Nanobody against acyl carrier protein: interface changes, design by design

The target is the acyl carrier protein from Pseudomonadota (the sequence may be one domain of it): MMSIIEELQPIFRSVFEDTGLIVTREMSANDVENWDSLNHITLIVEIELHTGLTLTTEDLMNLANVGDFIDMLESKGFIPNGAG
The starting nanobody, numbered sequentially along the chain shown: EVQLVESGGGLVEAGGSLRLSCVASGLTPDIILLAWFRQVPGQEREFVSHISTLTGLTYYADSVKGRFTISRDNAKNAMYLQMNELKPDDTAVYYCAALEYGSRGPLNPASYAFWGQGTQVTVSS

In silico complex, binder last:
């Protein structure tokens, strides 16, 4: 069984080009050198492709950290792989 | 209606500085990037920088990184480009542009739906 963070961590590592990146709920763009506006959009696109969700700008507004993003994905119905 | 109006262009000596402004009105919630592009006559528009309306994060073309700074003042509905250490190669018409969420290719001018009229920057040697 895999948490949402564990499932999404390879996407974060690939987008930010950091194979050692450890994703936490508290992590934000201030913590990641390559988290710029281009990679932010790339991350969103890759997560939409992975989850099958269609996110709106309202969904994406006011997200302060990874935890907020995860909570938003769960509210849209995302269930981690292997949950059952 | 989305409208973008650039100002602040002019003639400046190499090594000098200039600040461009873009006043944006009518922005919808779907506008996620504001950008600067530039164009030399006879060439395609070239990406310079963009800033996210969602996060405030920025991105720069390699040719301007470390010399140019993009910023935004949400209260004034304005975007700025501070251009330092200007080179003759920076001579161009500078445009501000806006990208809607769902468009792909945030470095590609064809992906941007809204454009200003442009402001000329000329850097003399």
């Amino acid at each position: 069984m895999m948490s949402i963070i564990e499932e999404l961590q390879p996407i974060f590592r690939s987008v930010f080009e950091d194979t050692g990146l450890i994703v936490t709920r508290e992590m934000s763009a201030n913590d990641v050198e390559n988290w710029d506006s281009l990679n932010h959009i790339t991350l969103i696109v890759e997560i939409e492709l992975h989850t099958g969700l269609t996110l709106t700008t309202e969904d994406l507004m006011n997200l302060a950290n990874v935890g907020d993003f995860i909570d938003m994905l769960e509210s849209k119905g995302f269930i981690p792989n292997g949950a059952g | 209606e989305v409208q973008l109006v650039e100002s602040g262009g002019g003639l400046v000596e190499a090594g000098g500085s200039l600040r461009l402004s873009c006043v944006a009105s009518g922005l919808t919630p779907d506008i996620i990037l504001l950008a600067w592009f530039r164009q030399v006559p006879g060439q395609e528009r070239e990406f310079v920088s963009h800033i996210s309306t969602l996060t405030g994060l920025t991105y720069y073309a390699d040719s301007v990184k470390g010399r140019f700074t993009i910023s935004r003042d949400n209260a004034k509905n304005a975007m700025y480009l501070q251009m330092n250490e200007l080179k003759p190669d920076d001579t161009a018409v500078y445009y501000c542009a806006a990208l809607e969420y769902g468009s792909r290719g945030p470095l590609n001018p064809a992906s941007y739906a809204f454009w200003g009229q442009g402001t000329q920057v000329t850097v003399s040697s």

Every statement about binding here, including every outcome, comes from computational structure prediction, not from measurement.

1. The first design makes one change to the starting nanobody, Tyr101→Asp in CDR3. It underperforms the template in silico by a wide margin, so the starting nanobody stays the template. In the template, Tyr101 lies against the target's Ile44, Leu55, Thr57 and Leu60, and hydrogen-bonds to target Glu48 and to the backbone of target Leu55. With Asp, the model no longer settles on a reliable placement, so no new contacts can be read. A likely reason is that Asp is small and negatively charged, giving up the aromatic surface and placing an acid where target Glu48 is already acidic.

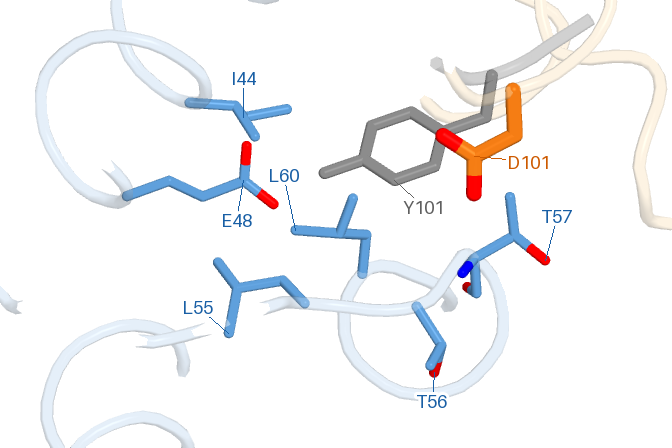
Tyr101→Asp laid onto the earlier design's pose, with the old side chain in gray, the new one in orange and target residues Ile44, Glu48, Leu55, Thr56, Thr57 and Leu60 in blue. Throughout, dashed lines are the polar contacts of just the one model drawn; a bond that most other predictions lack is treated as absent in the text.

2. This design combines three changes: Leu54→Tyr and Thr55→Tyr in CDR2, and Tyr101→His in CDR3. It outperforms the template in silico, and all three carry forward. Leu54 sits against target Leu60, while Tyr54 rests on target Thr57 and Met61. Thr55 touches only target His40; Tyr55 keeps that contact and adds side-chain hydrogen bonds to the backbone of target Leu60, Asn62 and Leu63. His101 keeps the hydrogen bond to the backbone of Leu55 but gives up most of the hydrophobic contacts Tyr101 had, and the bond to Glu48. The new polar contacts from Tyr55 may account for part of the gain, though the three changes cannot be separated here.

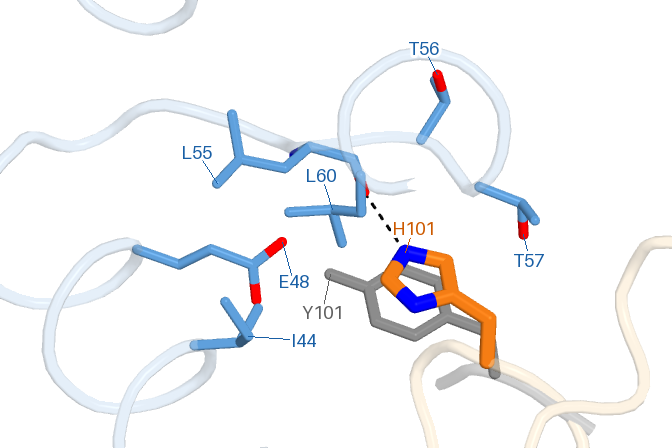
Tyr101→His, with target residues Ile44, Glu48, Leu55, Thr56, Thr57 and Leu60.

3. Next comes a single change in CDR2, Leu57→Val. It falls far short of the template in silico and is not kept. Leu57 nestles against target Asp36, Ser37 and His40; with Val, the predicted complex loses its dependable arrangement. Val is also hydrophobic but smaller, so the inference is that this spot needs the full size of Leu.

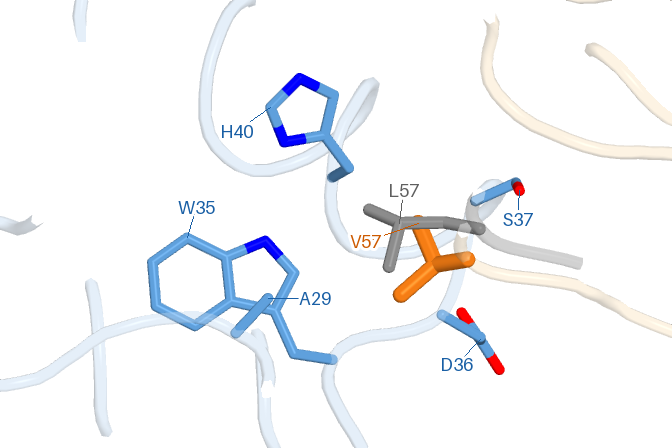
Leu57→Val, with target residues Ala29, Trp35, Asp36, Ser37 and His40.

4. Three changes arrive together: Asp30→Glu in CDR1, Leu57→Gly in CDR2 and Ser103→Asn in CDR3. The design underperforms heavily in silico, and the template stands. Asp30 hydrogen-bonds to target Thr57, Leu57 fills the same place as before, and Ser103 has no lasting contact with the target. None of the replacements can be placed with confidence. Gly has no side chain with which to replace Leu57's contacts, which would fit the result, but the design does not show how much each change contributes.

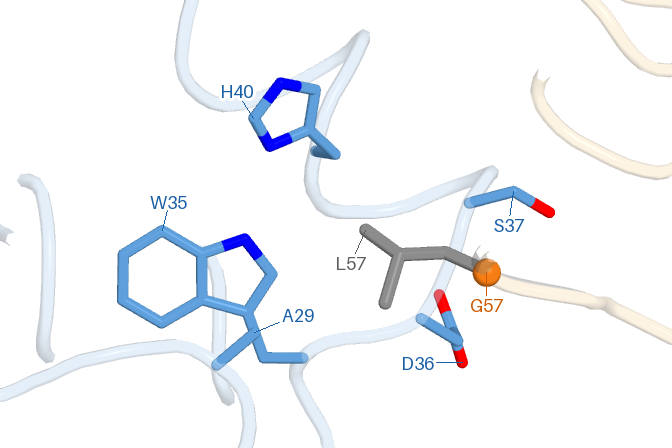
Leu57→Gly laid onto the earlier design's pose, with target residues Ala29, Trp35, Asp36, Ser37 and His40.

5. Here the only change is Thr58→Tyr in CDR2. The design outperforms the template in silico, and Tyr58 is carried forward. Residue 58 hydrogen-bonds to target Ser37 through its backbone, and those bonds are the same with either side chain. The one listed difference is next door, where Leu57 now also meets target Trp35. The contacts therefore do not really explain the gain; the larger aromatic side chain may help indirectly.

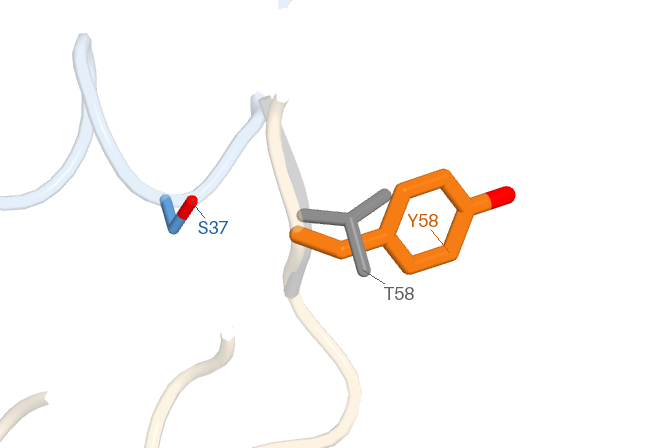
Thr58→Tyr, with target residue Ser37.

6. The change is His50→Ser, at the start of the CDR2 contact region. In silico it does much worse than the template, which remains unchanged. His50 hydrogen-bonds to target Ser37 and also lies against Ser37 and Leu38. Once it is Ser, the prediction offers no trustworthy pose. Ser is polar too, but it is much smaller and has no ring, so it probably cannot cover the same surface.

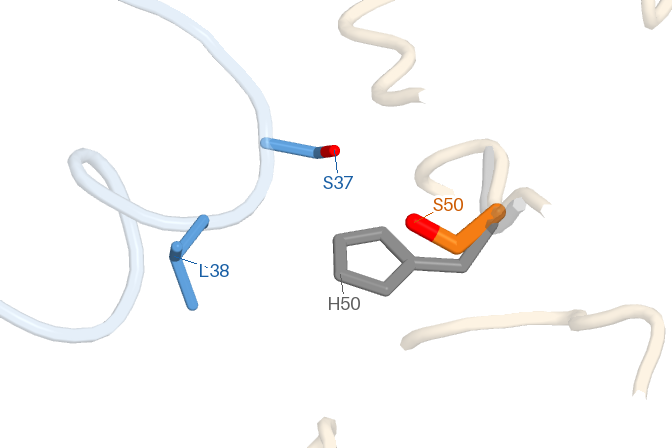
His50→Ser laid onto the earlier design's pose, with target residues Ser37 and Leu38.

7. This design puts Phe at three positions: Tyr55→Phe in CDR2, and Leu99→Phe and Leu107→Phe in CDR3. It underperforms the template in silico by a large margin, and none of the three is kept. In the template, the Tyr55 side chain hydrogen-bonds to the backbone of target Leu60 and Leu63, Leu99 just grazes target Ile41, and Leu107 sits on target Leu38. The new complex is not modelled with any certainty. Phe lacks the hydroxyl that lets Tyr55 hydrogen-bond, a plausible cost, but the other two changes may matter as much.

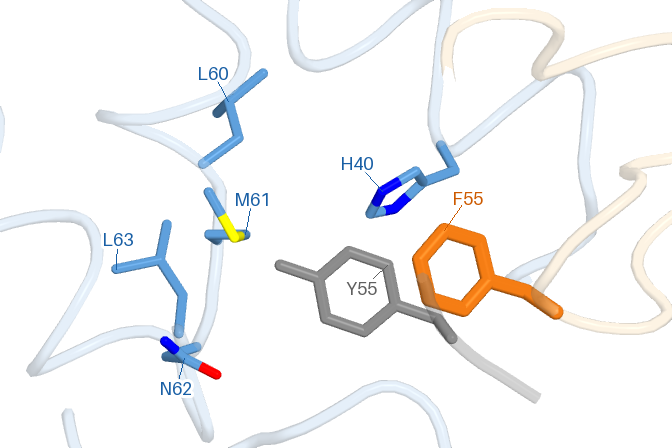
Tyr55→Phe, with target residues His40, Leu60, Met61, Asn62 and Leu63.

8. A single CDR2 change follows, Ser52→Asp. The design outperforms the template in silico, and Asp52 joins it. Ser52 has no lasting contact with the target, whereas Asp52 lightly touches target Ser37 and His40. Nearby, Tyr55 regains its hydrogen bond to the backbone of Asn62, while Leu57 gives up Trp35. One possible reason is charge: Asp is negative, and a histidine such as target His40 can carry a positive charge.

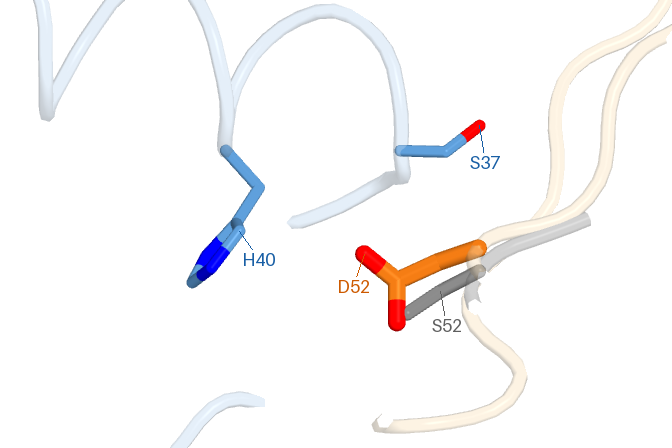
Ser52→Asp, with target residues Ser37 and His40.

9. Two CDR3 changes are made at once, Leu99→Trp and Asn108→Ser. Together they outperform the template in silico, and both are carried forward. Leu99 only skims target Ile41, but Trp99 lies firmly against it. Residue 108 has no steady contact with the target before or after. Trp's large aromatic surface suits a hydrophobic neighbor like Ile41, so it is the more visible candidate for the gain, but no design tests either change alone.

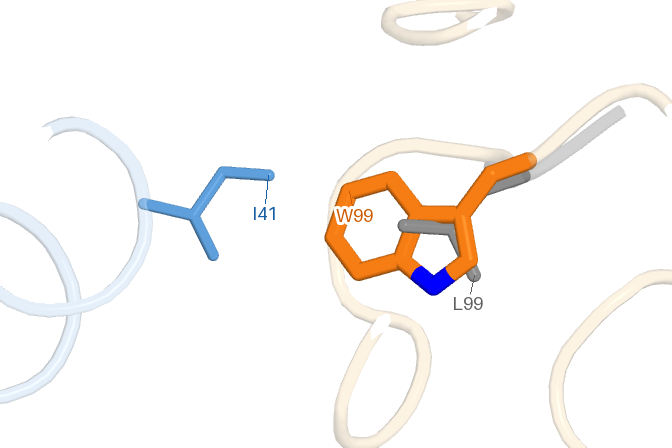
Leu99→Trp, with target residue Ile41.

10. The change is His101→Ile in CDR3. This design underperforms the template in silico, by a plain rather than a large margin, and His101 stays. His101 hydrogen-bonds to the backbone of target Leu55 and rests on target Thr56. Ile101 has only faint contact with Leu55, Thr57 and Leu60. Ile's side chain cannot hydrogen-bond, so losing that polar link is the likely cost.

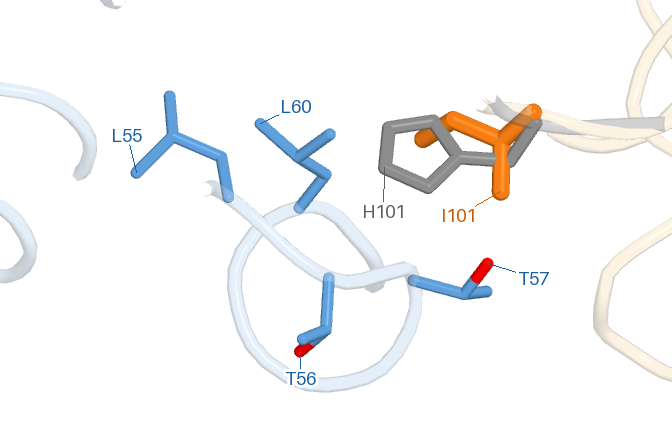
His101→Ile, with target residues Leu55, Thr56, Thr57 and Leu60.

11. Now Tyr54→Leu restores the starting residue at that one position in CDR2. The result is far below the template in silico, and Tyr54 is retained. Tyr54 rests on target Thr57 and Met61; Leu54 makes only light contact with Leu60 and Met61. Neighboring Tyr55 also loses its hydrogen bond to the backbone of Asn62. The smaller, non-aromatic side chain appears to leave this part of the target poorly covered.

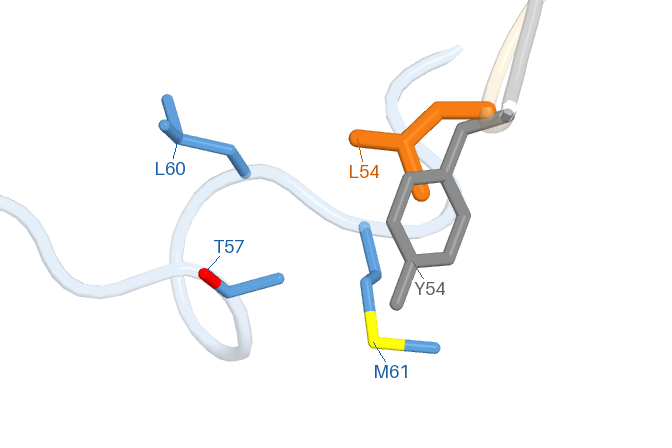
Tyr54→Leu, with target residues Thr57, Leu60 and Met61.

12. Three changes come as a set: Leu33→Ile in CDR1, Tyr55→Gly in CDR2 and Pro106→Glu in CDR3. The set underperforms by a wide margin in silico and is dropped. Leu33 sits against target Ile41, and Ile33 only brushes it and Ser37. Gly55 has no lasting contact, so all of Tyr55's hydrogen bonds to the backbone of Leu60, Asn62 and Leu63 are gone. Glu106 still meets Leu38 and Ile41, as Pro106 does. The loss of Tyr55's side chain is the most obvious damage, though its share of the result is not isolated.

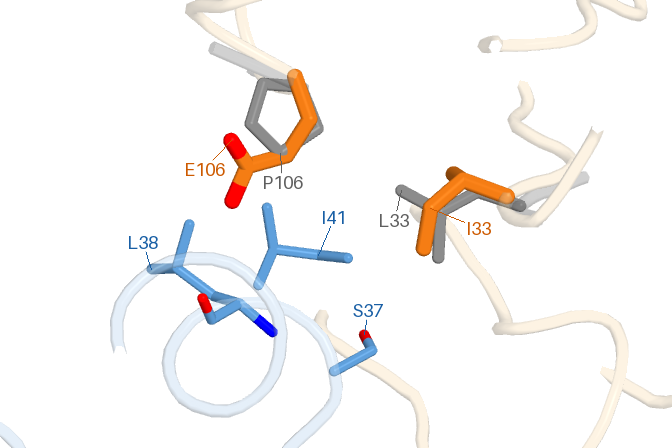
Pro106→Glu and Leu33→Ile, with target residues Ser37, Leu38 and Ile41.

13. The change is Tyr54→Phe, which removes just a hydroxyl. Even so, the design underperforms the template heavily in silico, and Tyr54 stays. Phe54 keeps the same contacts with target Thr57 and Met61. The differences lie elsewhere: Tyr55 loses its hydrogen bond to the backbone of Asn62, and Pro106 loses Ile41. The direct contacts do not explain so large a drop; the inference is only that the polar hydroxyl matters here.

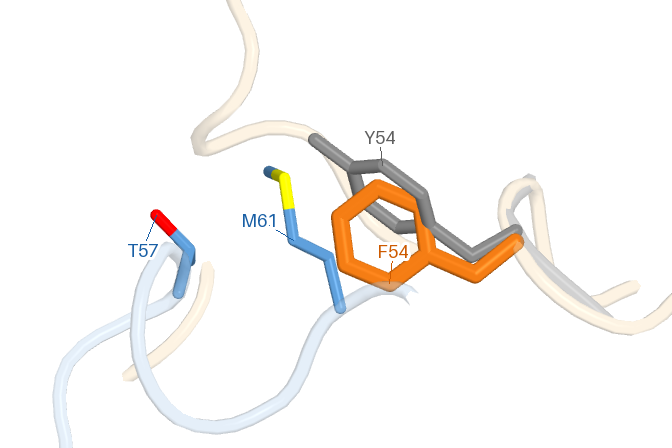
Tyr54→Phe, with target residues Thr57 and Met61.

14. Pro109→Ala, in CDR3, is tried alone. It performs about level with the template in silico, so the template is left as it is. Neither Pro109 nor Ala109 has a steady contact with the target, which fits the lack of effect. The one listed shift is that Tyr55 again touches target His40.

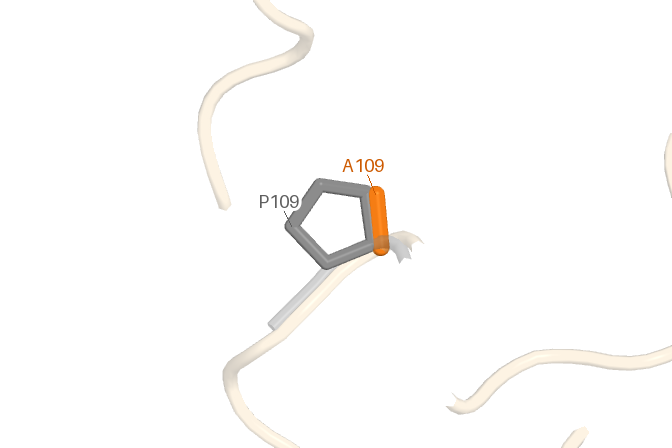
Pro109→Ala, where no target residue is close enough to be drawn.

15. Position 54 changes again, this time Tyr54→Trp. The design underperforms the template in silico by a wide margin, and Tyr54 remains. Trp54 keeps Thr57 and Met61 and adds target Leu60, so it has more contact, not less. Tyr55, however, loses its hydrogen bond to the backbone of Asn62. Trp is bulkier than Tyr and lacks its hydroxyl, and either difference could be behind the result.

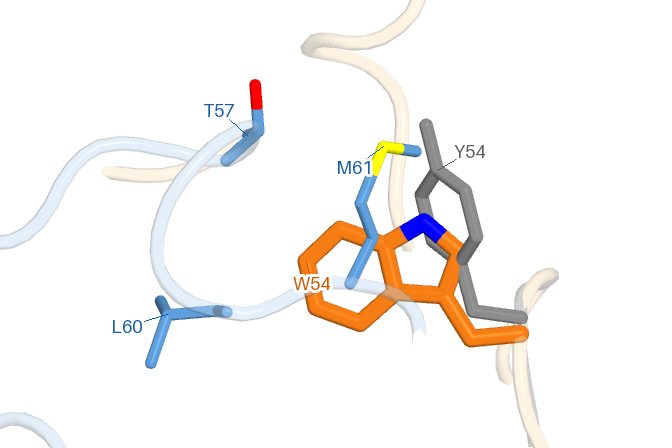
Tyr54→Trp, with target residues Thr57, Leu60 and Met61.

16. Three changes are combined: Tyr58→Thr in CDR2, with Trp99→Phe and His101→Tyr in CDR3. The design underperforms in silico by a plain margin, and none is adopted. Thr58 keeps the backbone hydrogen bonds to target Ser37. Phe99 merely grazes Ile41, where Trp99 is well seated. Tyr101 recovers the broad contacts it had in the starting nanobody, including the hydrogen bond to Glu48. Those extra contacts evidently do not make up for the rest, but the set does not show which change costs most.

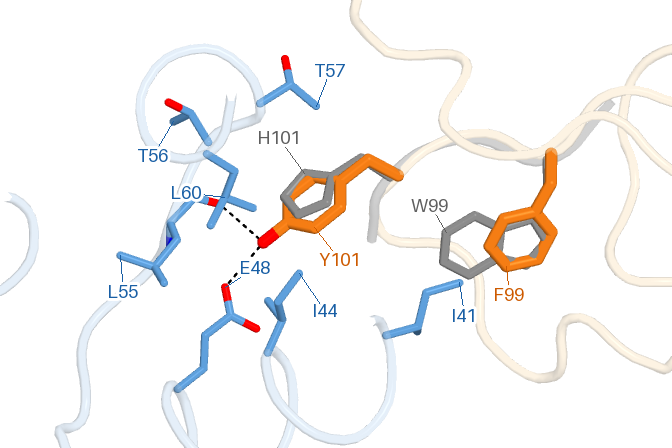
His101→Tyr and Trp99→Phe, with target residues Ile41, Ile44, Glu48, Leu55, Thr56, Thr57 and Leu60.

17. Two CDR2 changes are paired, Tyr54→Gln and Tyr59→Leu. The pair falls far below the template in silico and is not kept. Gln54 touches target Leu60 and Met61 only lightly. Leu59 keeps everything listed for Tyr59: contact with target Asp36 and Leu38, and a backbone hydrogen bond to Ser37. The visible loss is thus at 54, where Gln has no aromatic ring, although a cost at 59 cannot be ruled out.

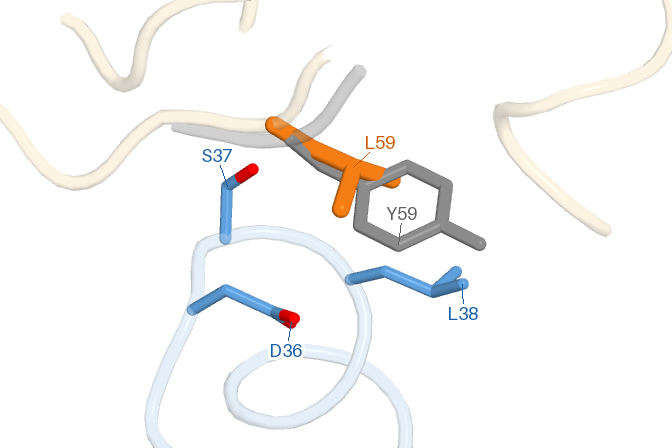
Tyr59→Leu, with target residues Asp36, Ser37 and Leu38.

18. The last design pairs Tyr55→His in CDR2 with His101→Thr in CDR3. It underperforms the template in silico by a large margin, and the template stands. Tyr55 and His101 both hydrogen-bond through their side chains to the target's backbone, at Leu60, Asn62 and Leu63 for one and at Leu55 for the other. With both replaced, the model finds no dependable pose. His and Thr are polar but smaller than the residues they replace, so reach may be the problem, though the two effects cannot be told apart.

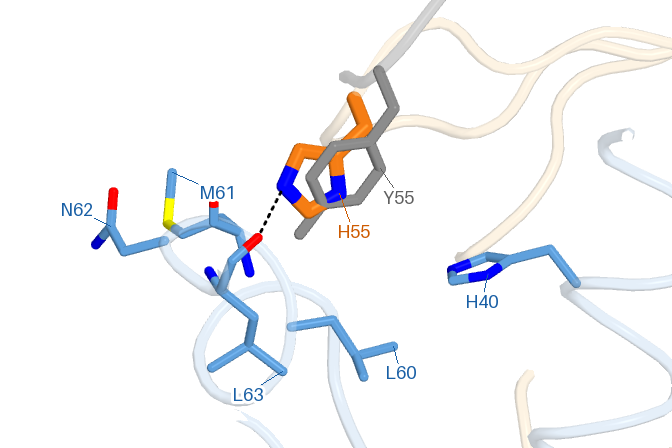
Tyr55→His, with target residues His40, Leu60, Met61, Asn62 and Leu63.

The best design overall is the template that comes out of the ninth paragraph, carrying Ser52→Asp, Leu54→Tyr, Thr55→Tyr, Thr58→Tyr, Leu99→Trp, Tyr101→His and Asn108→Ser. It outperforms the starting nanobody in silico by a wide margin: EVQLVESGGGLVEAGGSLRLSCVASGLTPDIILLAWFRQVPGQEREFVSHIDTYYGLYYYADSVKGRFTISRDNAKNAMYLQMNELKPDDTAVYYCAAWEHGSRGPLSPASYAFWGQGTQVTVSS

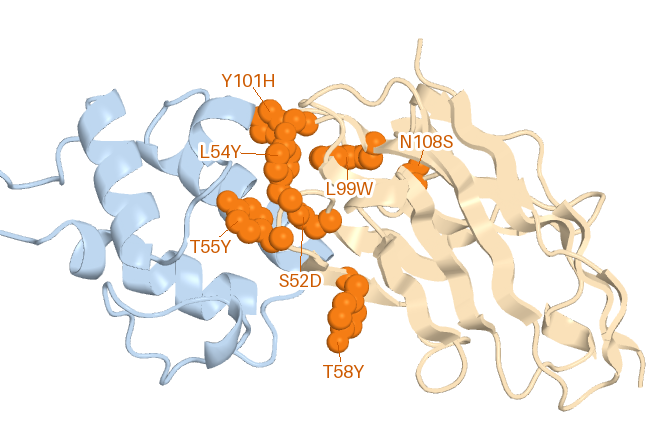
The whole final complex, with the target in pale blue, the binder in pale orange and the side chains that differ from the start as orange spheres.

What this target wants, as far as the predictions go, is a CDR2 that does most of the work, with support from CDR3. Position 54 is the most demanding: the predictions favor Tyr, and Leu, Phe and Trp each do far worse alone, so neither hydrophobic contact nor an aromatic ring is enough. Position 57 favors a full-sized Leu against Asp36, Ser37 and His40, and position 50 favors His over Ser beside Ser37 and Leu38. At 58, Tyr is preferred to Thr for reasons the contacts leave open, and at 52, Asp is preferred to Ser near His40.

Other lessons are less certain because changes came together. Tyr55 looks valuable for its side-chain hydrogen bonds to the backbone of Leu60, Asn62 and Leu63, yet its replacements were never tried alone. Trp99 probably helps by covering Ile41. At 101, the predictions favor a side chain that can hydrogen-bond to the backbone of Leu55; Ile is worse in the final background, and Asp is much worse in the starting one. Position 109 appears free to vary. The things to avoid are shrinking Leu57 or His50, swapping Tyr54 even for a close relative, and putting an acid at 101, near Glu48. More contact is not a reliable guide by itself, as Trp54 shows.